# Designing a minibinder for a GNAT family acetyltransferase

How does a small helical protein fit a surface where acidic and basic side chains lie among aromatic and aliphatic ones? A charge that suits one neighbor may repel the next, and burying a polar group costs it its contact with water. This site on an acetyltransferase (GNAT) family protein from Solirubrobacter poses that problem.

Target sequence: MIAFGGAGVEAELARIVNAAYETGEVGIWRPGWQRVTADRMHELVAAGEIAVAWDGDTPVGCVRVQRLDERTAMFGMLSVDPAAHGSGLGRALIAFAEGAYDVAEMELELLIPRGAPHPSKVRLHDWYSRLGYHQTGRRDFEEPDLTRPADLFVYRKTLCAVTP

Starting binder, 87 residues: SEREELERRLRAFFKSLDHVAERLGYRDPALRRLFRKLKRYAGGYFVYRDGRLTPEGVRRAREYFLRHPEDFEEAERELYGIARAMF

Folding the sequences together gives this model.
């Protein structure tokens, strides 16, 4: 079951997110880097921006979903507990995000290091492309904890909200 | 040098702030708090207004950070915490 929520499990959600991005971004960040703190996760949950996938009372994945304007929403921090890999949960979380707001477009940003290809980022690009996303922009991204130069690529998908 | 690094970090900071502000705007509570802090650092000038950064607010905030690197480090952590949660 996927729904907006997460109150009371913010620390576990932060752990799930940080574990997913530590694996997915190997070699991009200094050791000890965190995508999100428990305190920041608390703020995001309180703002109603975190969709949680549940196995009973146990969170097994999440995604952040934000409405950017009248036409566009975005998702980020897409994370699946390794125990739930291969279950289609990542796709289900994206589908939830795509239906969360009445918008014409869904957007995501993917951090991609320059130079030699990063295997996980290549796989994510291919996966998002199969889901209907395409790159529409890019910008420099710098932060003290990066170990490699990197760019943020913007991906967009046009949503067809046809409801009887 | 330390000054060259600080100036590079300031350029990166305002580039990232511009991007984050364009995407999130007024709706993100953490970004609103950061802009209130930046307004104080800019001597009361808005750093964000009408959906964009203001050139004068940015200039004033940058000058403040050059004089107060510890306050810059705090703002830097706040911004990148916001930015990291987007992607």
């Amino acid at each position: 079951m996927i729904a907006f929520g997460g109150a009371g499990v913010e620390a576990e959600l932060a752990r799930i997110v940080n574990a997913a991005y530590e694996t997915g971004e190997v070699g991009i960040w200094r050791p000890g880097w965190q995508r999100v703190t428990a305190d920041r996760m608390h703020e995001l949950v309180a703002a109603g921006e975190i969709a949680v996938a549940w196995d009973g009372d146990t969170p097994v994945g999440c995604v952040r979903v934000q409405r950017l304007d009248e036409r566009t929403a975005m998702f980020g921090m897409l994370s699946v507990d390794p125990a739930a890999h291969g279950s289609g949960l990542g796709r289900a979380l994206i589908a939830f995000a795509e239906g969360a707001y009445d918008v014409a477009e869904m957007e995501l940003e993917l951090l991609i290091p320059r130079g030699a290809p990063h295997p996980s980022k290549v796989r994510l690009h291919d996966w998002y492309s199969r889901l209907g996303y395409h790159q529409t922009g890019r910008r420099d991204f710098e932060e003290p904890d990066l170990t490699r130069p990197a760019d943020l690529f913007v991906y967009r998908k046009t949503l067809c909200a046809v409801t009887p | 040098s330390e000054r060259e690094e600080l100036e590079r970090r300031l350029r990166a900071f305002f580039k990232s702030l511009d991007h984050v502000a364009e995407r999130l705007g007024y709706r993100d509570p953490a970004l609103r708090r950061l802009f209130r802090k930046l307004k104080r650092y800019a001597g009361g000038y808005f750093v964000y207004r009408d959906g964009r950064l203001t050139p004068e607010g940015v200039r004033r905030a940058r000058e403040y950070f050059l004089r107060h690197p510890e306050d810059f480090e705090e703002a830097e952590r706040e911004l990148y915490g916001i930015a990291r949660a987007m992607f």

All structures and effects on binding described here are computed, so treat them as plausible estimates that have not been measured. Each trial mutates the current lead, the best binder design so far.

## Helix 4 and its surroundings

Q: What happens in trial 1, which changes arginine 8 to serine, tyrosine 80 to arginine, alanine 83 to arginine and methionine 86 to leucine?

A: The set is computed to be neutral, and the starting design stays. The binder's Arg83 gains contact with target Phe141 and the Asp140 backbone, while position 80 loses target Pro144 and its hydrogen bond to the Glu142 backbone. Leu86 takes over the contact with target Met74. Gains and losses may cancel.

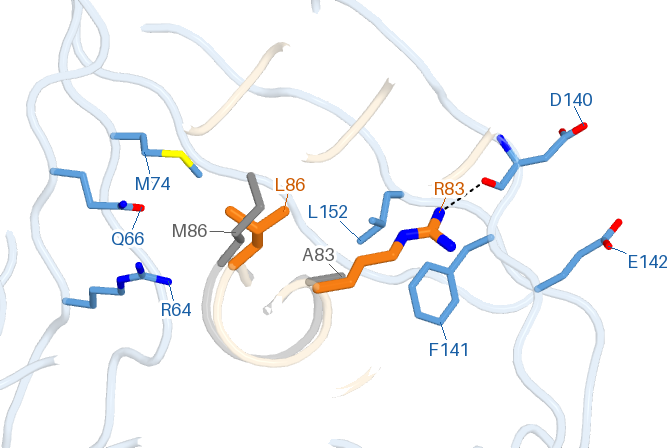
Methionine 86 to leucine and alanine 83 to arginine near target Met74 and Phe141, with old side chains gray, new ones orange and target residues blue. These views use one predicted model apiece and draw its polar contacts as dashes; a bond that most other predictions lack is treated as absent in the text.

Q: Trial 2 combines alanine 12 to asparagine, arginine 62 to glutamate, glutamate 76 to leucine and alanine 85 to proline. How does it fare?

A: It is computed to be strongly unfavorable, with no reliable placement of the binder. Ala12 normally rests against target Glu142, and the Ala85 backbone hydrogen-bonds to target Arg64, but no single mutation can be blamed.

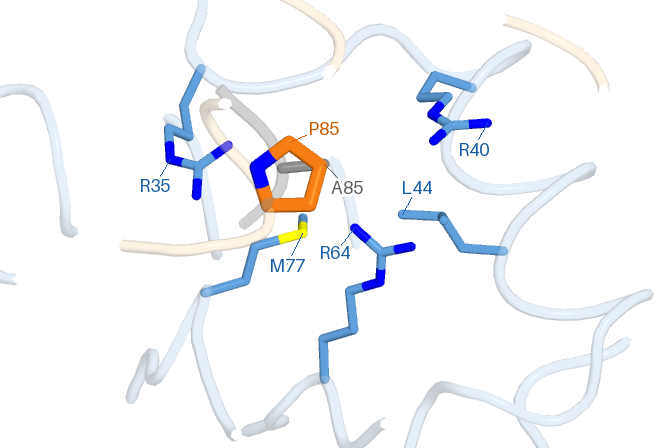
Alanine 85 to proline near target Arg64 and Met77.

Q: What does alanine 83 to isoleucine do in trial 3?

A: The computed effect is neutral, so alanine stays. Isoleucine reaches target Phe141, which alanine does not steadily touch here, but an added hydrophobic contact need not improve a design.

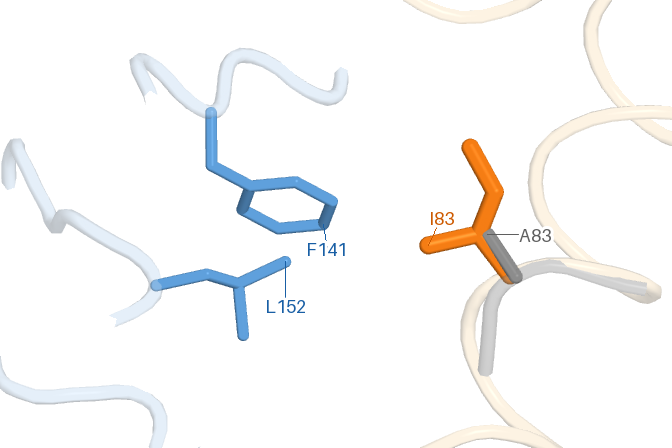
Alanine 83 to isoleucine beside target Phe141 and Leu152.

Q: How does alanine 85 to proline fare alone, in trial 4?

A: It too is computed to be neutral and is not kept. Proline retains the backbone hydrogen bond to target Arg64 and adds contact with Val36 and Met77. Proline alone therefore cannot explain trial 2.

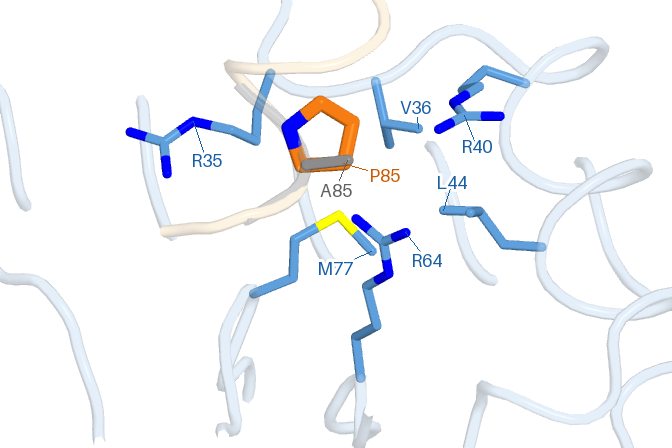
Alanine 85 to proline among target Val36, Arg64 and Met77.

## Where helices 1 and 4 meet the target's Phe141 loop

Q: Trial 5 changes serine 16 to aspartate. What follows?

A: The mutation is computed to be favorable and enters the current lead. Serine only grazes target Arg139, whereas aspartate lies against Phe141 and hydrogen-bonds to the Glu142 backbone. The binder's Tyr80 and Ala83 also gain contact with Phe141, suggesting that both helices settle more closely around this loop.

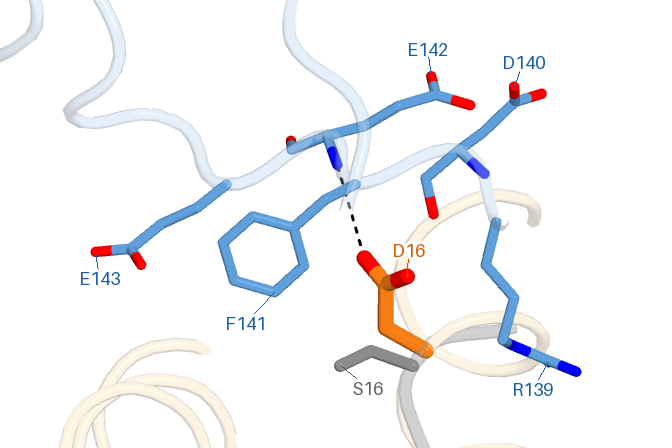
Serine 16 to aspartate beside target Arg139, Phe141 and Glu142.

Q: What about trial 6, with arginine 9 to leucine, histidine 19 to asparagine, isoleucine 82 to valine and alanine 85 to valine?

A: This combination is computed to be highly unfavorable, leaving the binder's position uncertain. Shortening His19 might break its hydrogen bonds to target Glu109 and Arg139, though its effect is not isolated.

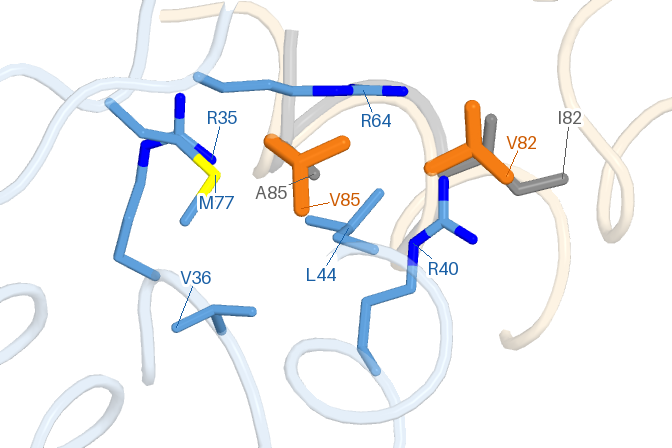
Alanine 85 to valine and isoleucine 82 to valine near target Arg40 and Arg64.

Q: In trial 7, what comes of changing alanine 83 to leucine?

A: Leucine is computed to be unfavorable. It touches target Phe141 as alanine now does, but the binder's Asp16 loses its contacts with Phe141 and Glu142. Leucine's shape may crowd an arrangement that is absent from the earlier trials with isoleucine and arginine.

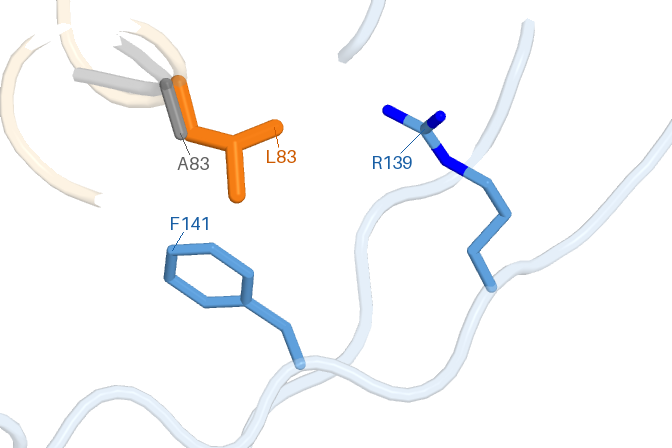
Alanine 83 to leucine beside target Arg139 and Phe141.

Q: Trial 8 repeats alanine 85 to proline, now with Asp16 in the binder. What is the result?

A: Again it is computed to be neutral, and alanine stays. The backbone bond to target Arg64 persists, and added packing against Val36 and Met77 brings no evident benefit.

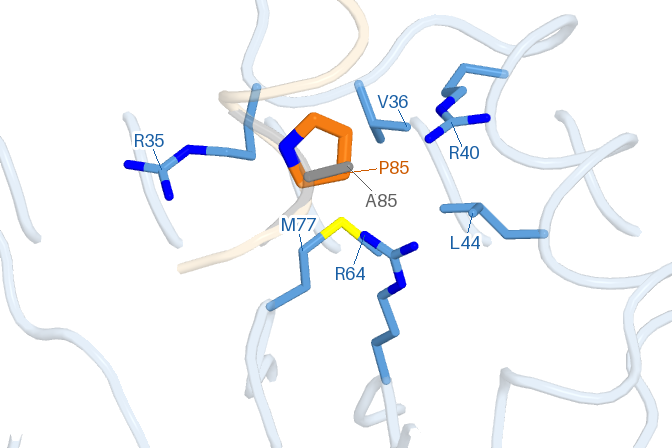
Alanine 85 to proline with target Val36, Arg64 and Met77.

Q: How does trial 9 turn out, with aspartate 16 to serine, glutamate 22 to arginine, proline 29 to alanine and lysine 37 to leucine?

A: Little change is computed, and the current lead stands. None of the new residues steadily touches the target, and position 16 gives up target Phe141 and Glu142. Given trial 5, the other mutations may compensate, but the contacts do not show how.

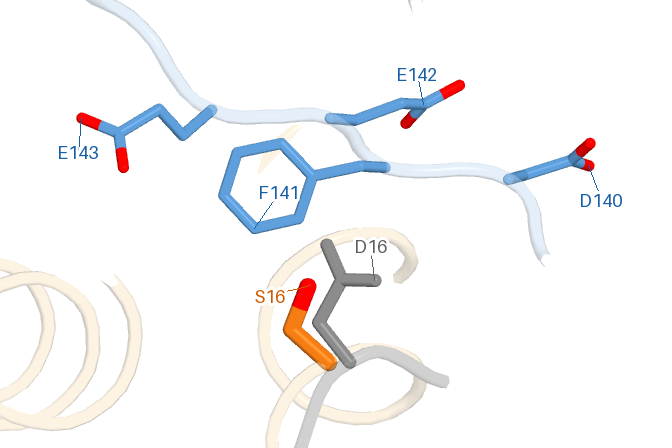
Aspartate 16 to serine near target Phe141 and Glu142.

Q: And aspartate 16 to histidine, in trial 10?

A: This is computed to be unfavorable. Histidine keeps aspartate's contacts, but the binder's Lys15 loses its salt bridge to target Glu142, and binder Tyr80 and Ala83 leave target Phe141. The bulkier ring may disturb its neighbors' fit.

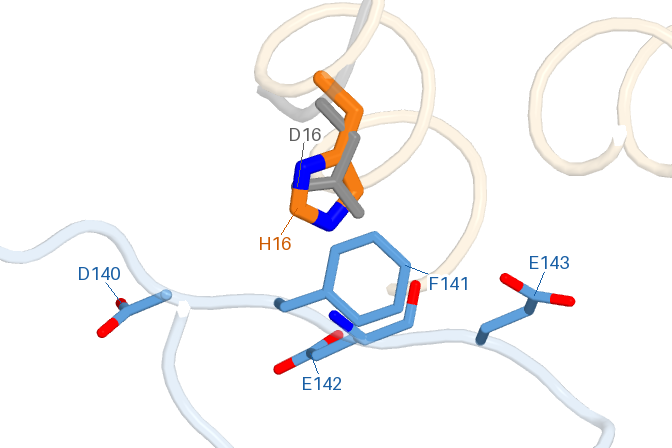
Aspartate 16 to histidine near target Phe141 and Glu142.

Q: Trial 11 brings together lysine 15 to glutamate, arginine 23 to methionine, glutamate 76 to aspartate and tyrosine 80 to phenylalanine. What happens?

A: The set is computed to be strongly unfavorable, and no dependable complex emerges. It removes the positive charges that pair binder Lys15 with target Glu142 and binder Arg23 with target Glu107 and Glu109, although any of the mutations could contribute.

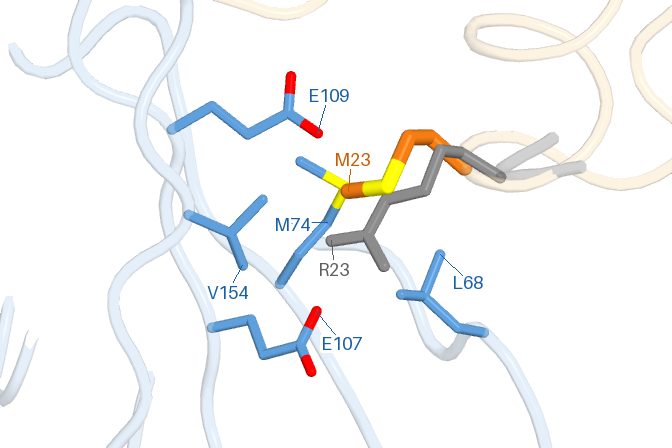
Arginine 23 to methionine, overlaid on the current lead's pose near target Glu107 and Glu109.

Q: What does tyrosine 80 to phenylalanine do by itself, in trial 12?

A: Removing just this hydroxyl is computed to be strongly unfavorable. The ring still meets target Glu143 and Pro144 but loses Phe141, and the binder's Ala12, Lys15 and Asp16 also lose contacts with that loop. Since arginine is tolerated within trial 1, a polar tip may help here.

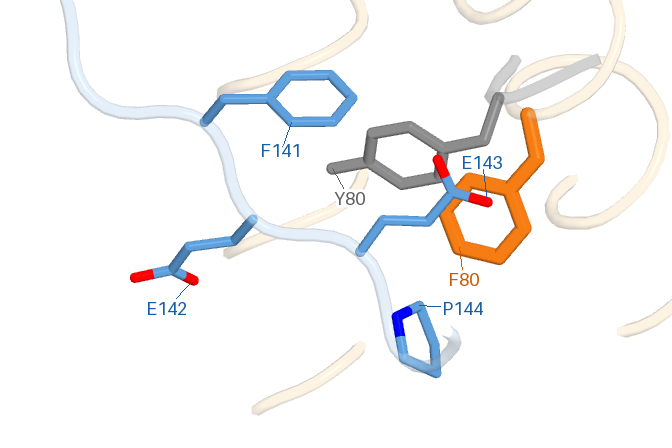
Tyrosine 80 to phenylalanine beside target Phe141, Glu143 and Pro144.

## The pocket around the binder's C-terminus and its charged rim

Q: Trial 13 changes phenylalanine 87 to lysine. How does the design respond?

A: Lysine is computed to be unfavorable. It keeps contact with target Leu111, Phe141 and Leu152 and makes new backbone hydrogen bonds, but loses Trp29, Arg35 and Glu109. An aromatic ring probably fills this partly hydrophobic pocket better than a flexible, charged chain.

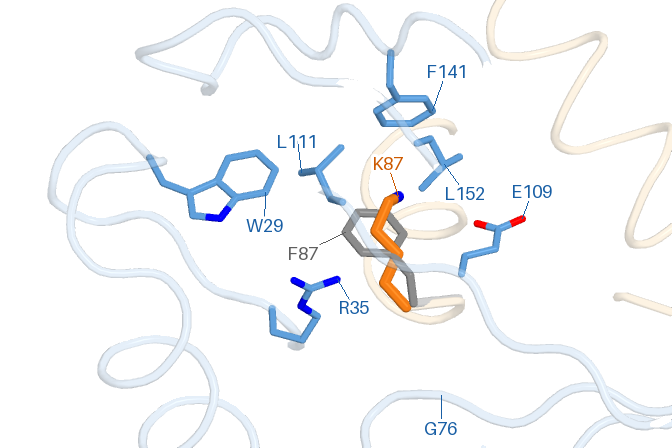
Phenylalanine 87 to lysine among target Trp29, Leu111, Phe141 and Leu152.

Q: What is the effect of arginine 23 to histidine in trial 14?

A: The swap is computed to be unfavorable. Salt bridges to target Glu107 and Glu109 become hydrogen bonds. Histidine, shorter and mostly uncharged, is probably a poorer partner for this acidic pair.

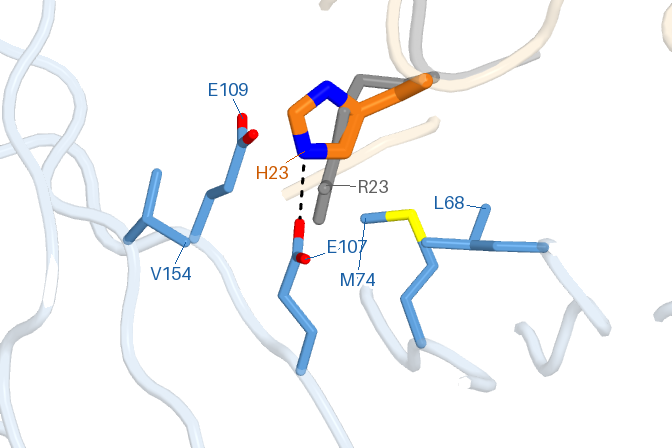
Arginine 23 to histidine facing target Glu107 and Glu109.

Q: Trial 15 changes aspartate 28 to glutamate, arginine 33 to histidine, isoleucine 82 to histidine and phenylalanine 87 to glutamine. What results?

A: Together they are computed to be highly unfavorable, with no trustworthy binding arrangement. Besides removing the pocket's aromatic occupant, they alter binder Asp28, which pairs with target Arg40 and Arg64, and binder Arg33, which pairs with target Glu43. Their separate costs are unknown.

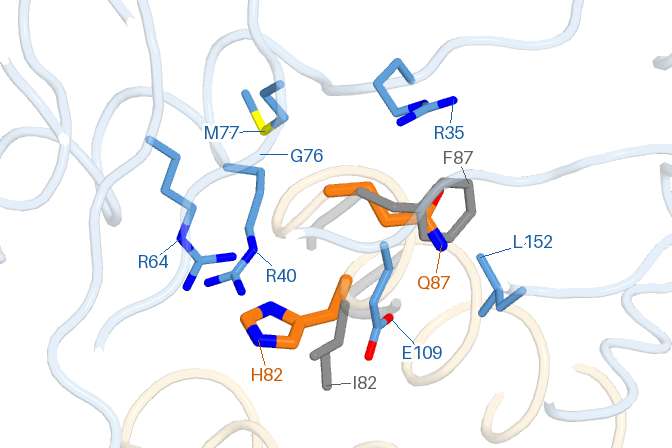
Phenylalanine 87 to glutamine and isoleucine 82 to histidine, overlaid on the current lead's pose near target Arg35, Arg40 and Leu152.

Q: How does alanine 85 to aspartate fare in trial 16?

A: It is computed to be strongly unfavorable, and the binder cannot be placed with confidence. Alanine and proline both engage target Arg64 through the backbone. Despite that nearby positive charge, a carboxylate may end up buried against target Val36 and Met77, where proline sits.

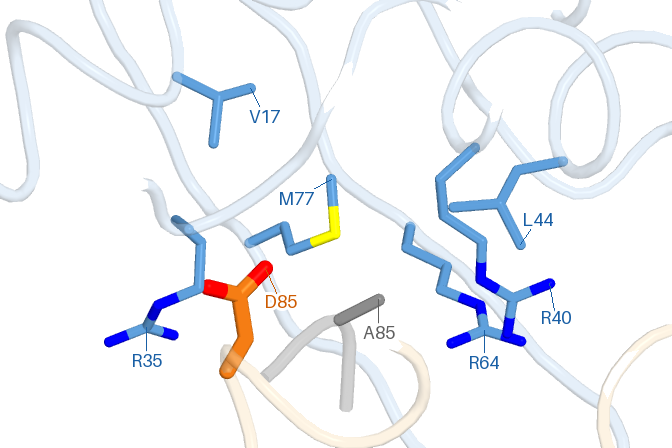
Alanine 85 to aspartate, overlaid on the current lead's pose near target Arg64 and Met77.

## Helix 1 and the turn into helix 2

Q: What follows from arginine 8 to proline in trial 17?

A: Proline is computed to be favorable and joins the current lead. Neither residue steadily touches the target. Further along, binder Asp16 gains a hydrogen bond to the target's Glu143 backbone, and binder Asp18 pairs with target Arg139, while some other contacts lapse. Proline may shift the helix, but the cause is unclear.

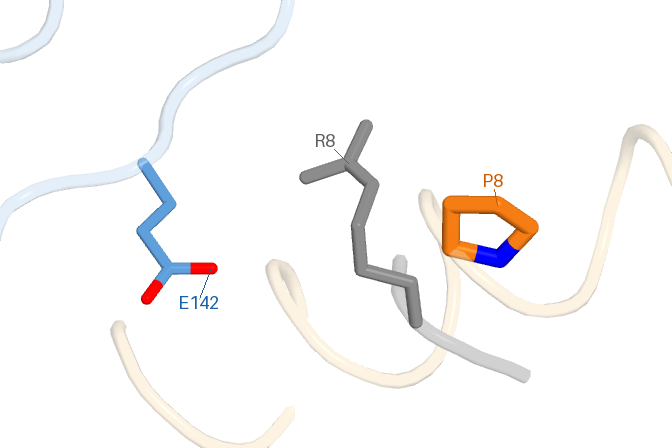
Arginine 8 to proline, shown with target Glu142.

Q: Trial 18 changes proline 8 to arginine, lysine 15 to arginine, leucine 24 to asparagine and alanine 30 to serine. What is the outcome?

A: The set is computed to be favorable and becomes the current lead. Arg8 forms a salt bridge with target Glu142, while Arg15 keeps lysine's bridge to target Asp140 but not to Glu142. Replacing glancing contacts, Asn24 hydrogen-bonds to target Arg64 and Gln66, and Ser30 to target Glu43. Polar side chains plausibly suit this polar edge, though no one mutation can take the credit.

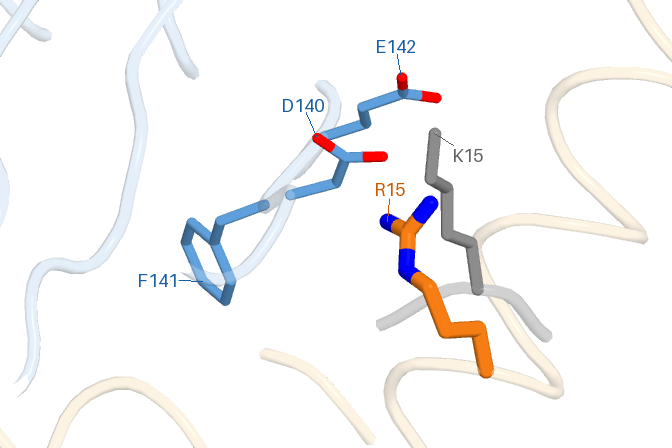
Lysine 15 to arginine beside target Asp140, Phe141 and Glu142.

## The whole interface

The best design comes from trial 18 and is computed to be far more favorable than the start. It carries lysine 15 to arginine, serine 16 to aspartate, leucine 24 to asparagine and alanine 30 to serine, with arginine restored at position 8.

Final sequence: SEREELERRLRAFFRDLDHVAERNGYRDPSLRRLFRKLKRYAGGYFVYRDGRLTPEGVRRAREYFLRHPEDFEEAERELYGIARAMF

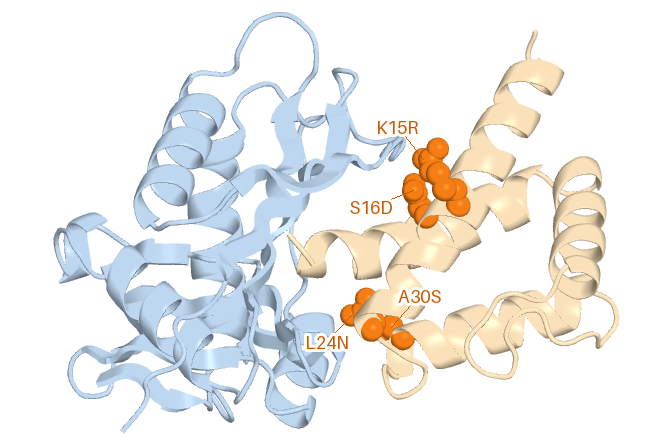
The final complex, with the target pale blue, the binder pale orange and side chains that differ from the start as orange spheres.

At the binder's C-terminal end, the predictions favor an aromatic Phe87 in the pocket, Tyr80 with its hydroxyl, and compact nonpolar residues at positions 83 and 85. Binder Arg84, never varied, pairs with target Glu143 and Asp145.

Along helix 1, they favor positive charge facing the target's acids, most clearly at binder Arg23, with Arg8 and Arg15 making salt bridges and His19 hydrogen bonds. Aspartate is preferred at position 16, although its direct contacts do not persist in the final model. Polar residues at positions 24 and 30 are supported only as part of a set.

The predictions argue against phenylalanine at binder position 80 and aspartate at 85 above all, and also against histidine at 16 or 23, leucine at 83 and lysine at 87. Extra hydrophobic contact alone brings no predicted gain, so the favored binder keeps the pocket filled and matches the charges and hydrogen-bonding groups around it.